Designing a minibinder against 6-phosphofructokinase

The target is the glycolytic enzyme 6-phosphofructokinase, or a portion of it, with this sequence: MPNKIKKIGVFTSGGDSPGMNAAIRSVVRSCAYYNIECIGIYRGYEGLMEGDFESMDARSVKGIINKGGTILKSARSTEFRTKEGRQKAYDQLNKAGIDALVAIGGDGTFTGALVFNEEFGFPVMVFQELSIMILLERLIH

The starting design is a 72-residue minibinder: MKKVLKKLDKLFPKAIKYFLEAIEYFRKGKGFKEIQKIEIPVPKEFLADGKPSKVTIYIQPNGFVNKVEVTV

Predicted structure:
């Protein structure tokens, strides 16, 4: 594996929570800041297994804060609970050259990230969706 | 909303930076014996109620999985 992260995938998973688009925007803009390619992954772990990817930059997330839900969508995946599903996800990540994942979700998303990492050593950061809600509420004037 | 977005632009990249650094640390053959905790204080002027808050990053022992929460 390369020692430097060049491409990061981002997805939202779990329930539909306020602030998801703000979090997506923040990840995409952070990647742009560090000159890292950002790949949007649609429908959480389900789209990950299917390779439902779109390259994103700061222009891709312009004006999305006012949109409802999550522009990346969200879906539960029973298939990702299986090793076969996680292998599909790993294969798709390698095929696309994605070096690490940023997920926005809850405890279920974090649990999935732990299992996935134990099997494949793939780096994942999970932003808790409830925490994003709290942060936004505290930042609003 | 624009003011909130500017505040996020100052906080979020720090969390991403710690994620990248943790990956690098682990890849150099270093590990952690226990979960690491990194706290990023939220500047008081960013918060409407003025009460302290922080973004906390929990780095698992293998360095590759991070959990990010907002705590008080």
């Amino acid at each position: 594996m390369p020692n430097k992260i060049k491409k990061i995938g981002v997805f939202t998973s779990g329930g539909d929570s306020p602030g998801m688009n703000a979090a997506i925007r923040s990840v995409v803009r952070s990647c742009a800041y560090y000159n890292i390619e950002c790949i949007g992954i649609y429908r959480g772990y389900e789209g990950l297994m299917e390779g439902d990817f779109e390259s994103m930059d700061a222009r891709s997330v312009k004006g999305i804060i006012n949109k409802g839900g999550t522009i990346l969508k969200s879906a539960r995946s029973t298939e990702f609970r299986t090793k076969e599903g996680r292998q599909k996800a790993y294969d798709q990540l390698n095929k696309a050259g994605i070096d690490a994942l940023v997920a926005i979700g809850g405890d279920g998303t974090f649990t999935g990230a732990l299992v996935f990492n134990e099997e494949f050593g793939f780096p994942v950061m999970v932003f808790q969706e409830l925490s994003i809600m709290i942060l936004l509420e505290r930042l609003i004037h | 909303m624009k003011k909130v977005l500017k505040k996020l632009d100052k906080l979020f990249p720090k969390a991403i930076k710690y994620f990248l650094e943790a990956i690098e640390y682990f890849r150099k053959g270093k590990g952690f014996k226990e979960i690491q905790k990194i706290e990023i204080p939220v500047p008081k002027e960013f918060l409407a109620d003025g009460k302290p808050s922080k973004v906390t990053i929990y780095i698992q022992p293998n360095g590759f999985v991070n959990k990010v929460e907002v705590t008080v």

Every structure and effect here is computational: a prediction, not an assay, decides each answer.

The binder's first helix lays L8, F12, I16 and F19 against a largely hydrophobic target surface, while its D9 forms salt bridges with target R25 and R29. Its third strand pairs with the target strand running from V124 to Q128, and one of its loops holds target R138. Each candidate is compared with the parent, the best design so far.

Is the predicted effect of R27M on affinity positive, negative, or null?

Result: Null, or nearly so. Binder R27, in the first helix, hydrogen-bonds to the backbone of target P2, whereas methionine only grazes that residue. The bond appears dispensable, and the parent stays.

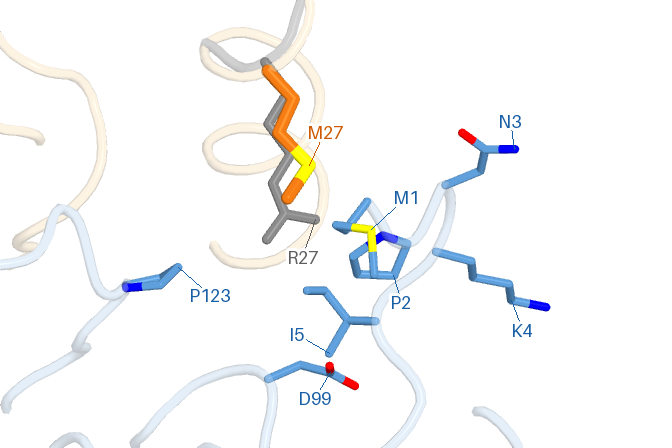
R27M near target P2 and N3, with the old side chain gray, the new one orange and target residues blue. Dashes in these pictures mark polar contacts in a single prediction; the text follows the consensus of the predictions, so the two can differ.

Is the F12L/F19K candidate predicted to bind worse than the parent?

Result: Yes, far worse. In the parent's helix, F12 rests on target A23, S26, V27 and F127, and F19 on A100, V102 and P123 through M125. The candidate has no reliable pose. A smaller side chain at 12 and a charge at 19 could each spoil this hydrophobic fit.

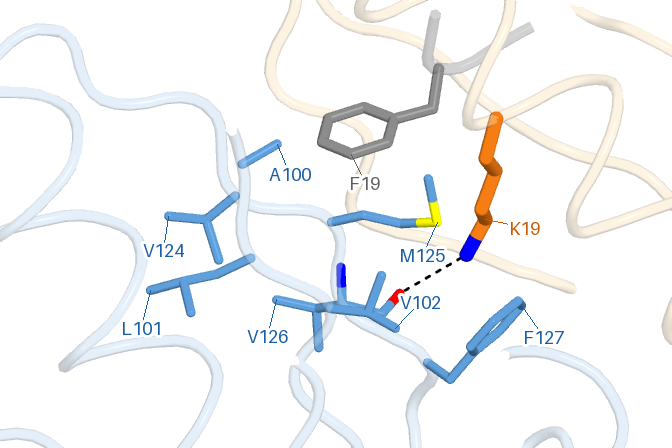
F19K beside target A100, V102, V124 and M125.

Would A15P/F46M be expected to tighten or loosen the grip?

Result: Tighten it. In the helix, A15 lies against target F127, while proline only brushes M125, and binder I16 loses target S30. In the loop, methionine keeps the contact F46 has with target L139 and adds a backbone hydrogen bond with I140. That bond may help, though neither mutation is tested alone. This candidate becomes the parent.

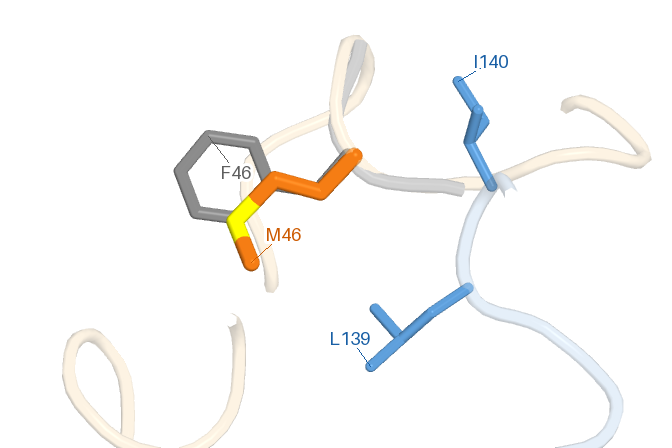
F46M beside target L139 and I140.

If the parent acquires K17V/E24F, which way does predicted binding move?

Result: Sharply downward, with no dependable pose. Binder K17 hardly reaches target Y34 and E24 has no steady partner, so the contacts do not explain the loss. Replacing two charged helix residues with hydrophobic ones may disturb the binder itself.

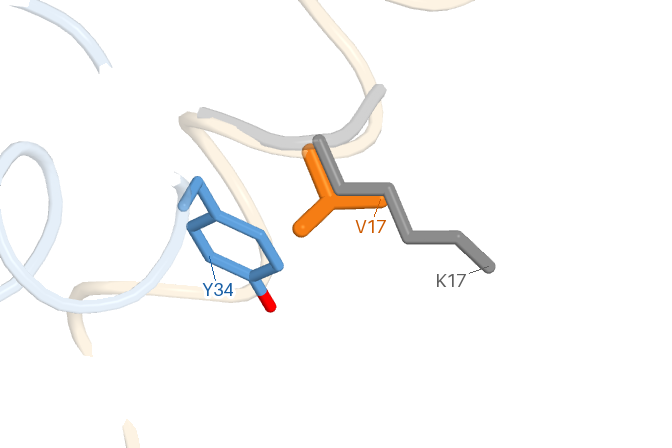
K17V near target Y34.

Does L8Q/E69P represent a predicted improvement in binding?

Result: No, a large regression, and the pose becomes uncertain. Binder L8 sits against target A22 and L135, a nonpolar site that probably suits glutamine poorly. Binder E69 touches target Q128 from the pairing strand, which proline could distort. Either might be responsible.

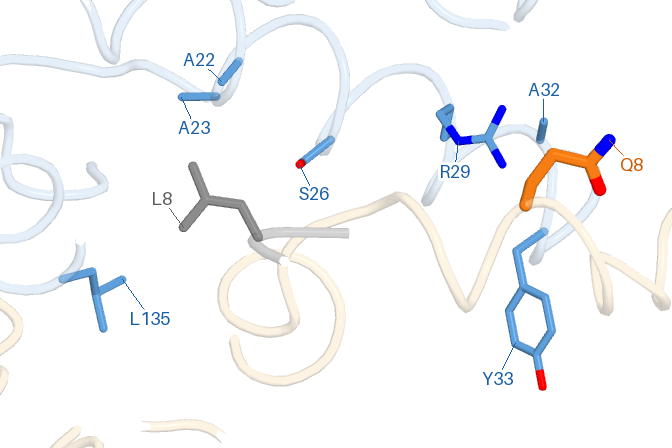
L8Q overlaid on the earlier design's pose, near target A22, S26 and L135.

Is the computed effect of L5V/K14F/K67F/V70F on affinity positive, negative, or null?

Result: Strongly negative. In the helix, valine at 5 keeps target I65 but trades A22 and L136 for R25, and position 14 loses its faint touch on Y34. In the strand, F67 gives up lysine's packing on target F110, and F70 still meets S131 and L135 but lacks the backbone hydrogen bond to S131. Binder M46 also loses its bond with target I140. The aromatic rings may fit the strand poorly, but the blame cannot be divided.

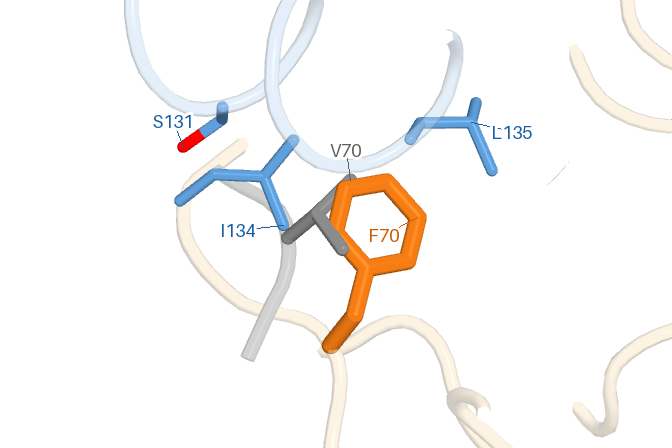
V70F beside target S131, I134 and L135.

Is F12P/F19R expected to bind worse than the parent?

Result: Yes, much worse, and no convincing pose emerges. The parent's two phenylalanines cover the target patches around V27 and M125. Proline removes one ring and may bend the helix, while arginine brings a charge to a nonpolar site.

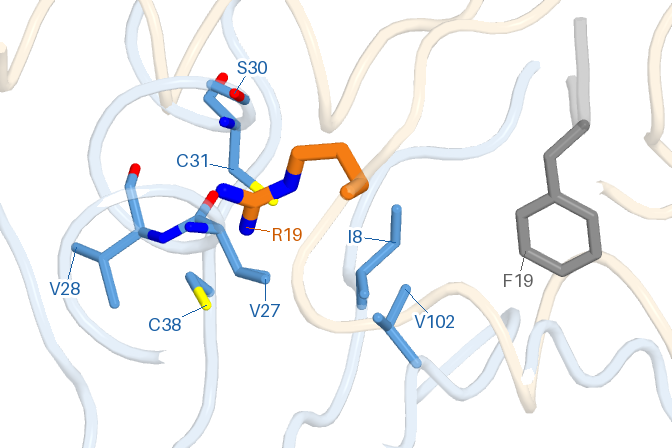
F19R overlaid on the earlier design's pose, near target I8, V27 and V102.

Would F12V/Q60M/F64N/V72I tighten or loosen the modelled grip?

Result: Loosen it greatly. Of the target residues under F12, valine retains only S26. In the binder's loops, position 60 shifts from target L114 to F110, and I72 gains packing on I134 and R138. N64 keeps the backbone pairing with target V124 and hydrogen-bonds to G121, but loses N117. The shrunken contact at 12 is a plausible cause, though it is not isolated.

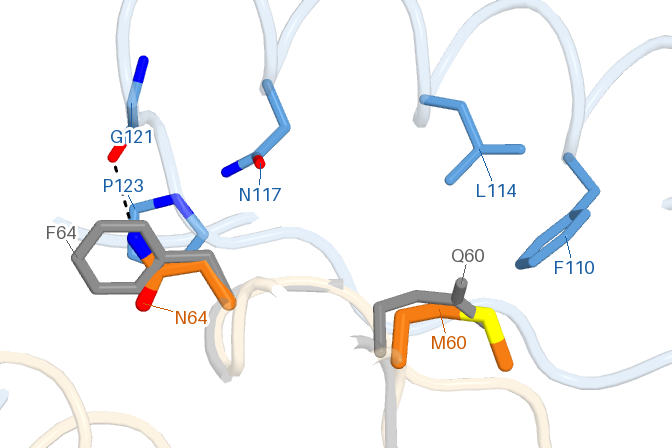
F64N and Q60M near target F110, L114, N117, G121 and P123.

With K2R/L8E added to the parent, where does predicted binding go?

Result: Steeply downward, without a trustworthy pose. Binder K2 only skims target I65 and N66, and arginine preserves its charge. The likelier culprit is glutamate at 8, which puts a charge where leucine meets target A22 and L135.

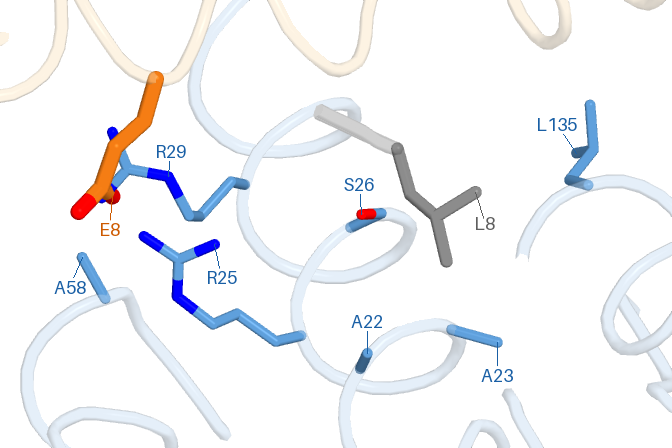
L8E overlaid on the earlier design's pose, near target A22, R25, R29 and L135.

Does L5I/F64E improve computed binding?

Result: No, it is a large regression, and the binder cannot be placed with confidence. Binder L5 contacts target A22, I65 and L136, and isoleucine changes its shape. Binder F64 covers target N117, G121 and P123, where glutamate would offer a charge in place of a flat ring. Either change could matter.

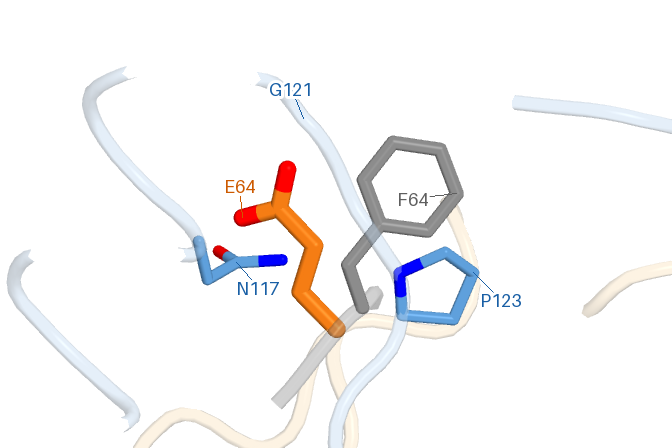
F64E near target N117, G121 and P123.

Is the predicted effect of F64Y/K67I positive, negative, or null?

Result: Negative. Tyrosine keeps target G121, P123 and the backbone pairing with V124, but loses N117. Isoleucine touches target F110 and Q128 as lysine does, without the positive charge. Binder M46 also loses its bond with target I140. These losses may add up, and the parent stays.

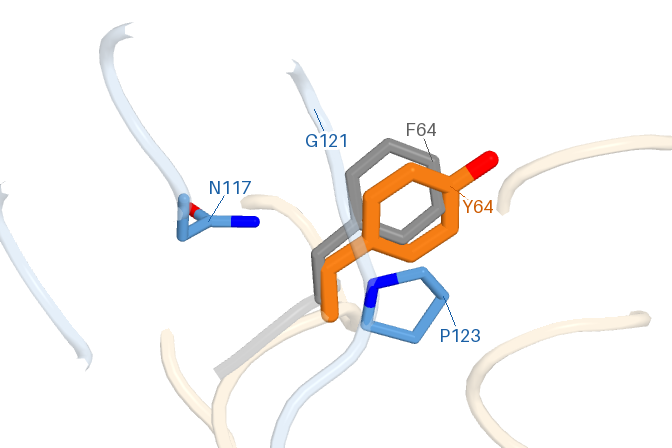
F64Y beside target N117, G121 and P123.

Is F19R/E45W predicted to be a worse binder than the parent?

Result: Yes, by a wide margin, and it has no reliable pose. Loop residue E45 scarcely meets target I140, whereas F19 nestles against target A100 and P123 through M125. A third failure with a positive charge at 19 suggests that this site needs a hydrophobic side chain.

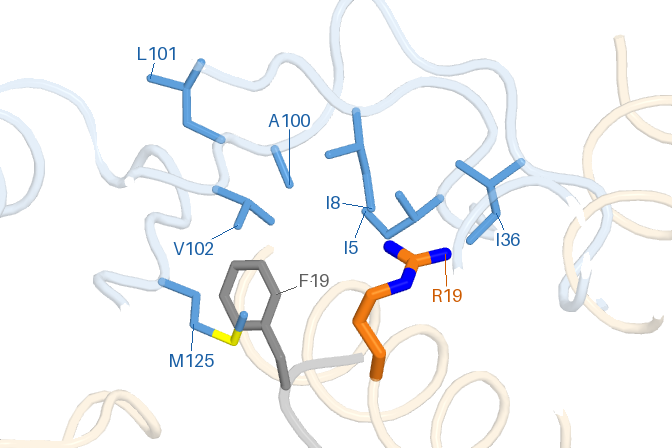
F19R overlaid on the earlier design's pose, near target I8, A100, V102 and M125.

Would V42I/S53A/F64Y/K67R be expected to tighten or loosen the grip?

Result: Tighten it. Like lysine, R67 lies against target F110, but it adds a salt bridge with D107 and a hydrogen bond to Q128. Y64 trades target N117 for F122. Position 42 remains marginal, A53 gives up serine's hydrogen bond to target R138, and binder L11 loses target L135. Since F64Y also appears in a weaker candidate, the new salt bridge is an appealing but unproven explanation. All four mutations pass into the new parent.

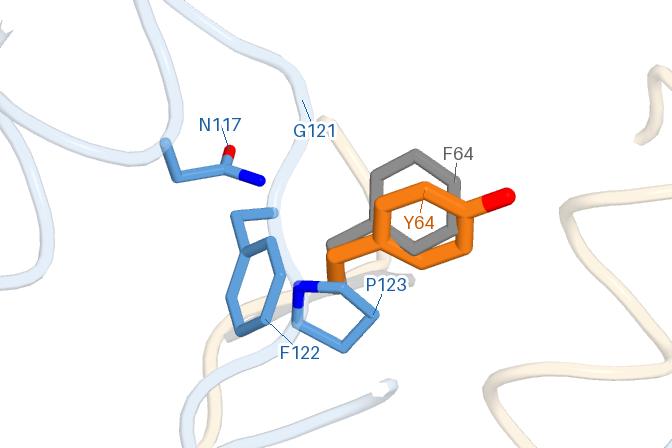
F64Y beside target N117, G121, F122 and P123.

If the parent takes on P13D/I16T/L20S/D49N, which way does modelled binding move?

Result: Far downward, with no credible pose. Along the parent's helix, P13 meets target Y34, I16 meets S30 and Y34, and L20 meets I5 and I36. Polar replacements probably weaken that hydrophobic face, while asparagine cannot make the salt bridge that binder D49 forms with target R138.

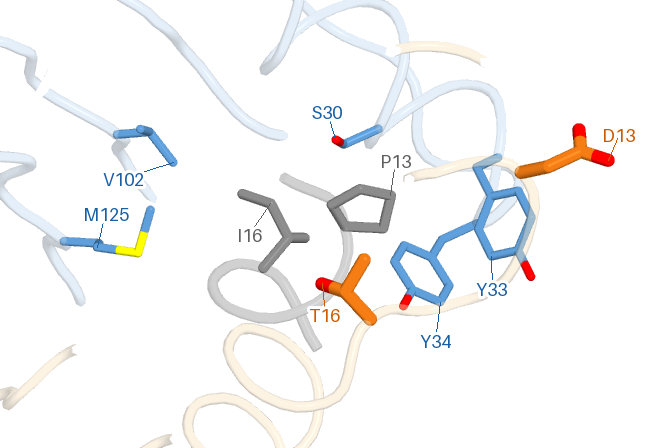
P13D and I16T overlaid on the earlier design's pose, near target S30, Y33 and Y34.

Does K6E bring a predicted improvement in binding?

Result: No, it is about the same. Neither residue at this helix position makes steady contact with the target, which likely explains why reversing the charge is tolerated. Binder F12 picks up target I132, but the parent stays.

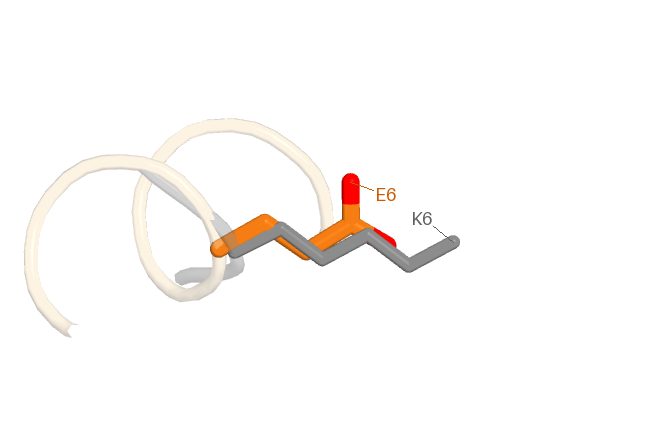
K6E, with no target residue close enough to be drawn.

Is the computed effect of P13R on affinity positive, negative, or null?

Result: Positive. Arginine keeps the backbone hydrogen bond to target Y34 and moves its packing from Y34 to Y33. Nearby, binder D9 gains a hydrogen bond to target S26, L11 regains L135, and L8 trades L139 for A22. Arginine's long side chain suits an aromatic neighbor, and removing proline may let the helix settle. This mutation is kept.

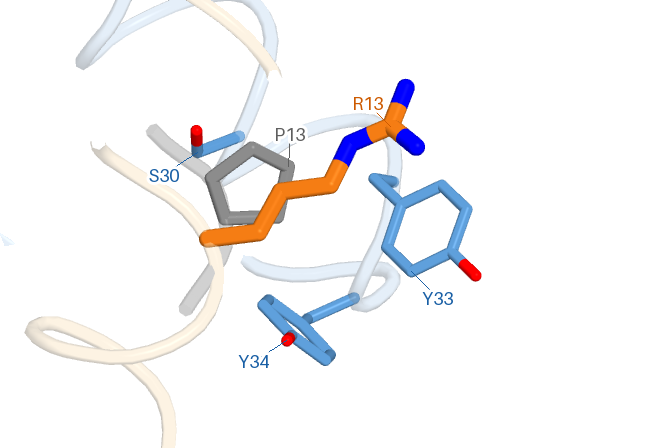
P13R beside target S30, Y33 and Y34.

The best design carries P13R/A15P/V42I/F46M/S53A/F64Y/K67R and is predicted to bind far better than the start, with a confidently modelled interface: MKKVLKKLDKLFRKPIKYFLEAIEYFRKGKGFKEIQKIEIPIPKEMLADGKPAKVTIYIQPNGYVNRVEVTV

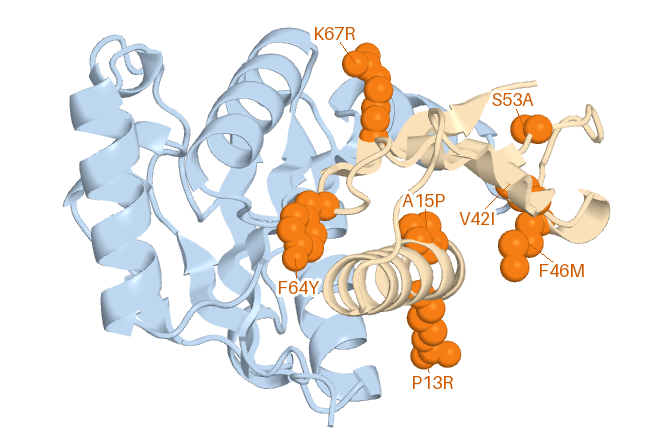
The final complex, with the target pale blue, the binder pale orange and side chains that differ from the start as orange spheres.

What does this target want from a binder? The predictions favor a hydrophobic helix face: leucine at binder position 8 against target A22 and L135, phenylalanines at 12 and 19 against the patches around V27 and M125, and nonpolar I16 and L20. Beside that face, the best design uses D9 to engage target R25 and R29, and arginine at 13, the only gain traced to a single mutation, to meet Y33.

They also favor keeping the backbone pairing with target V124 through Q128, an aromatic ring at binder position 64, valine at 70, and arginine at 67 within reach of target D107. The binder's loop should keep its backbone bond from M46 to target I140 and its salt bridge from D49 to target R138.

Binder positions 6 and 27 each tolerate the one change tried. The changes to avoid, all inferred from candidates with several mutations, are polar or charged residues at 8 and 19, smaller ones at 12, and proline or added aromatic bulk in the pairing strand.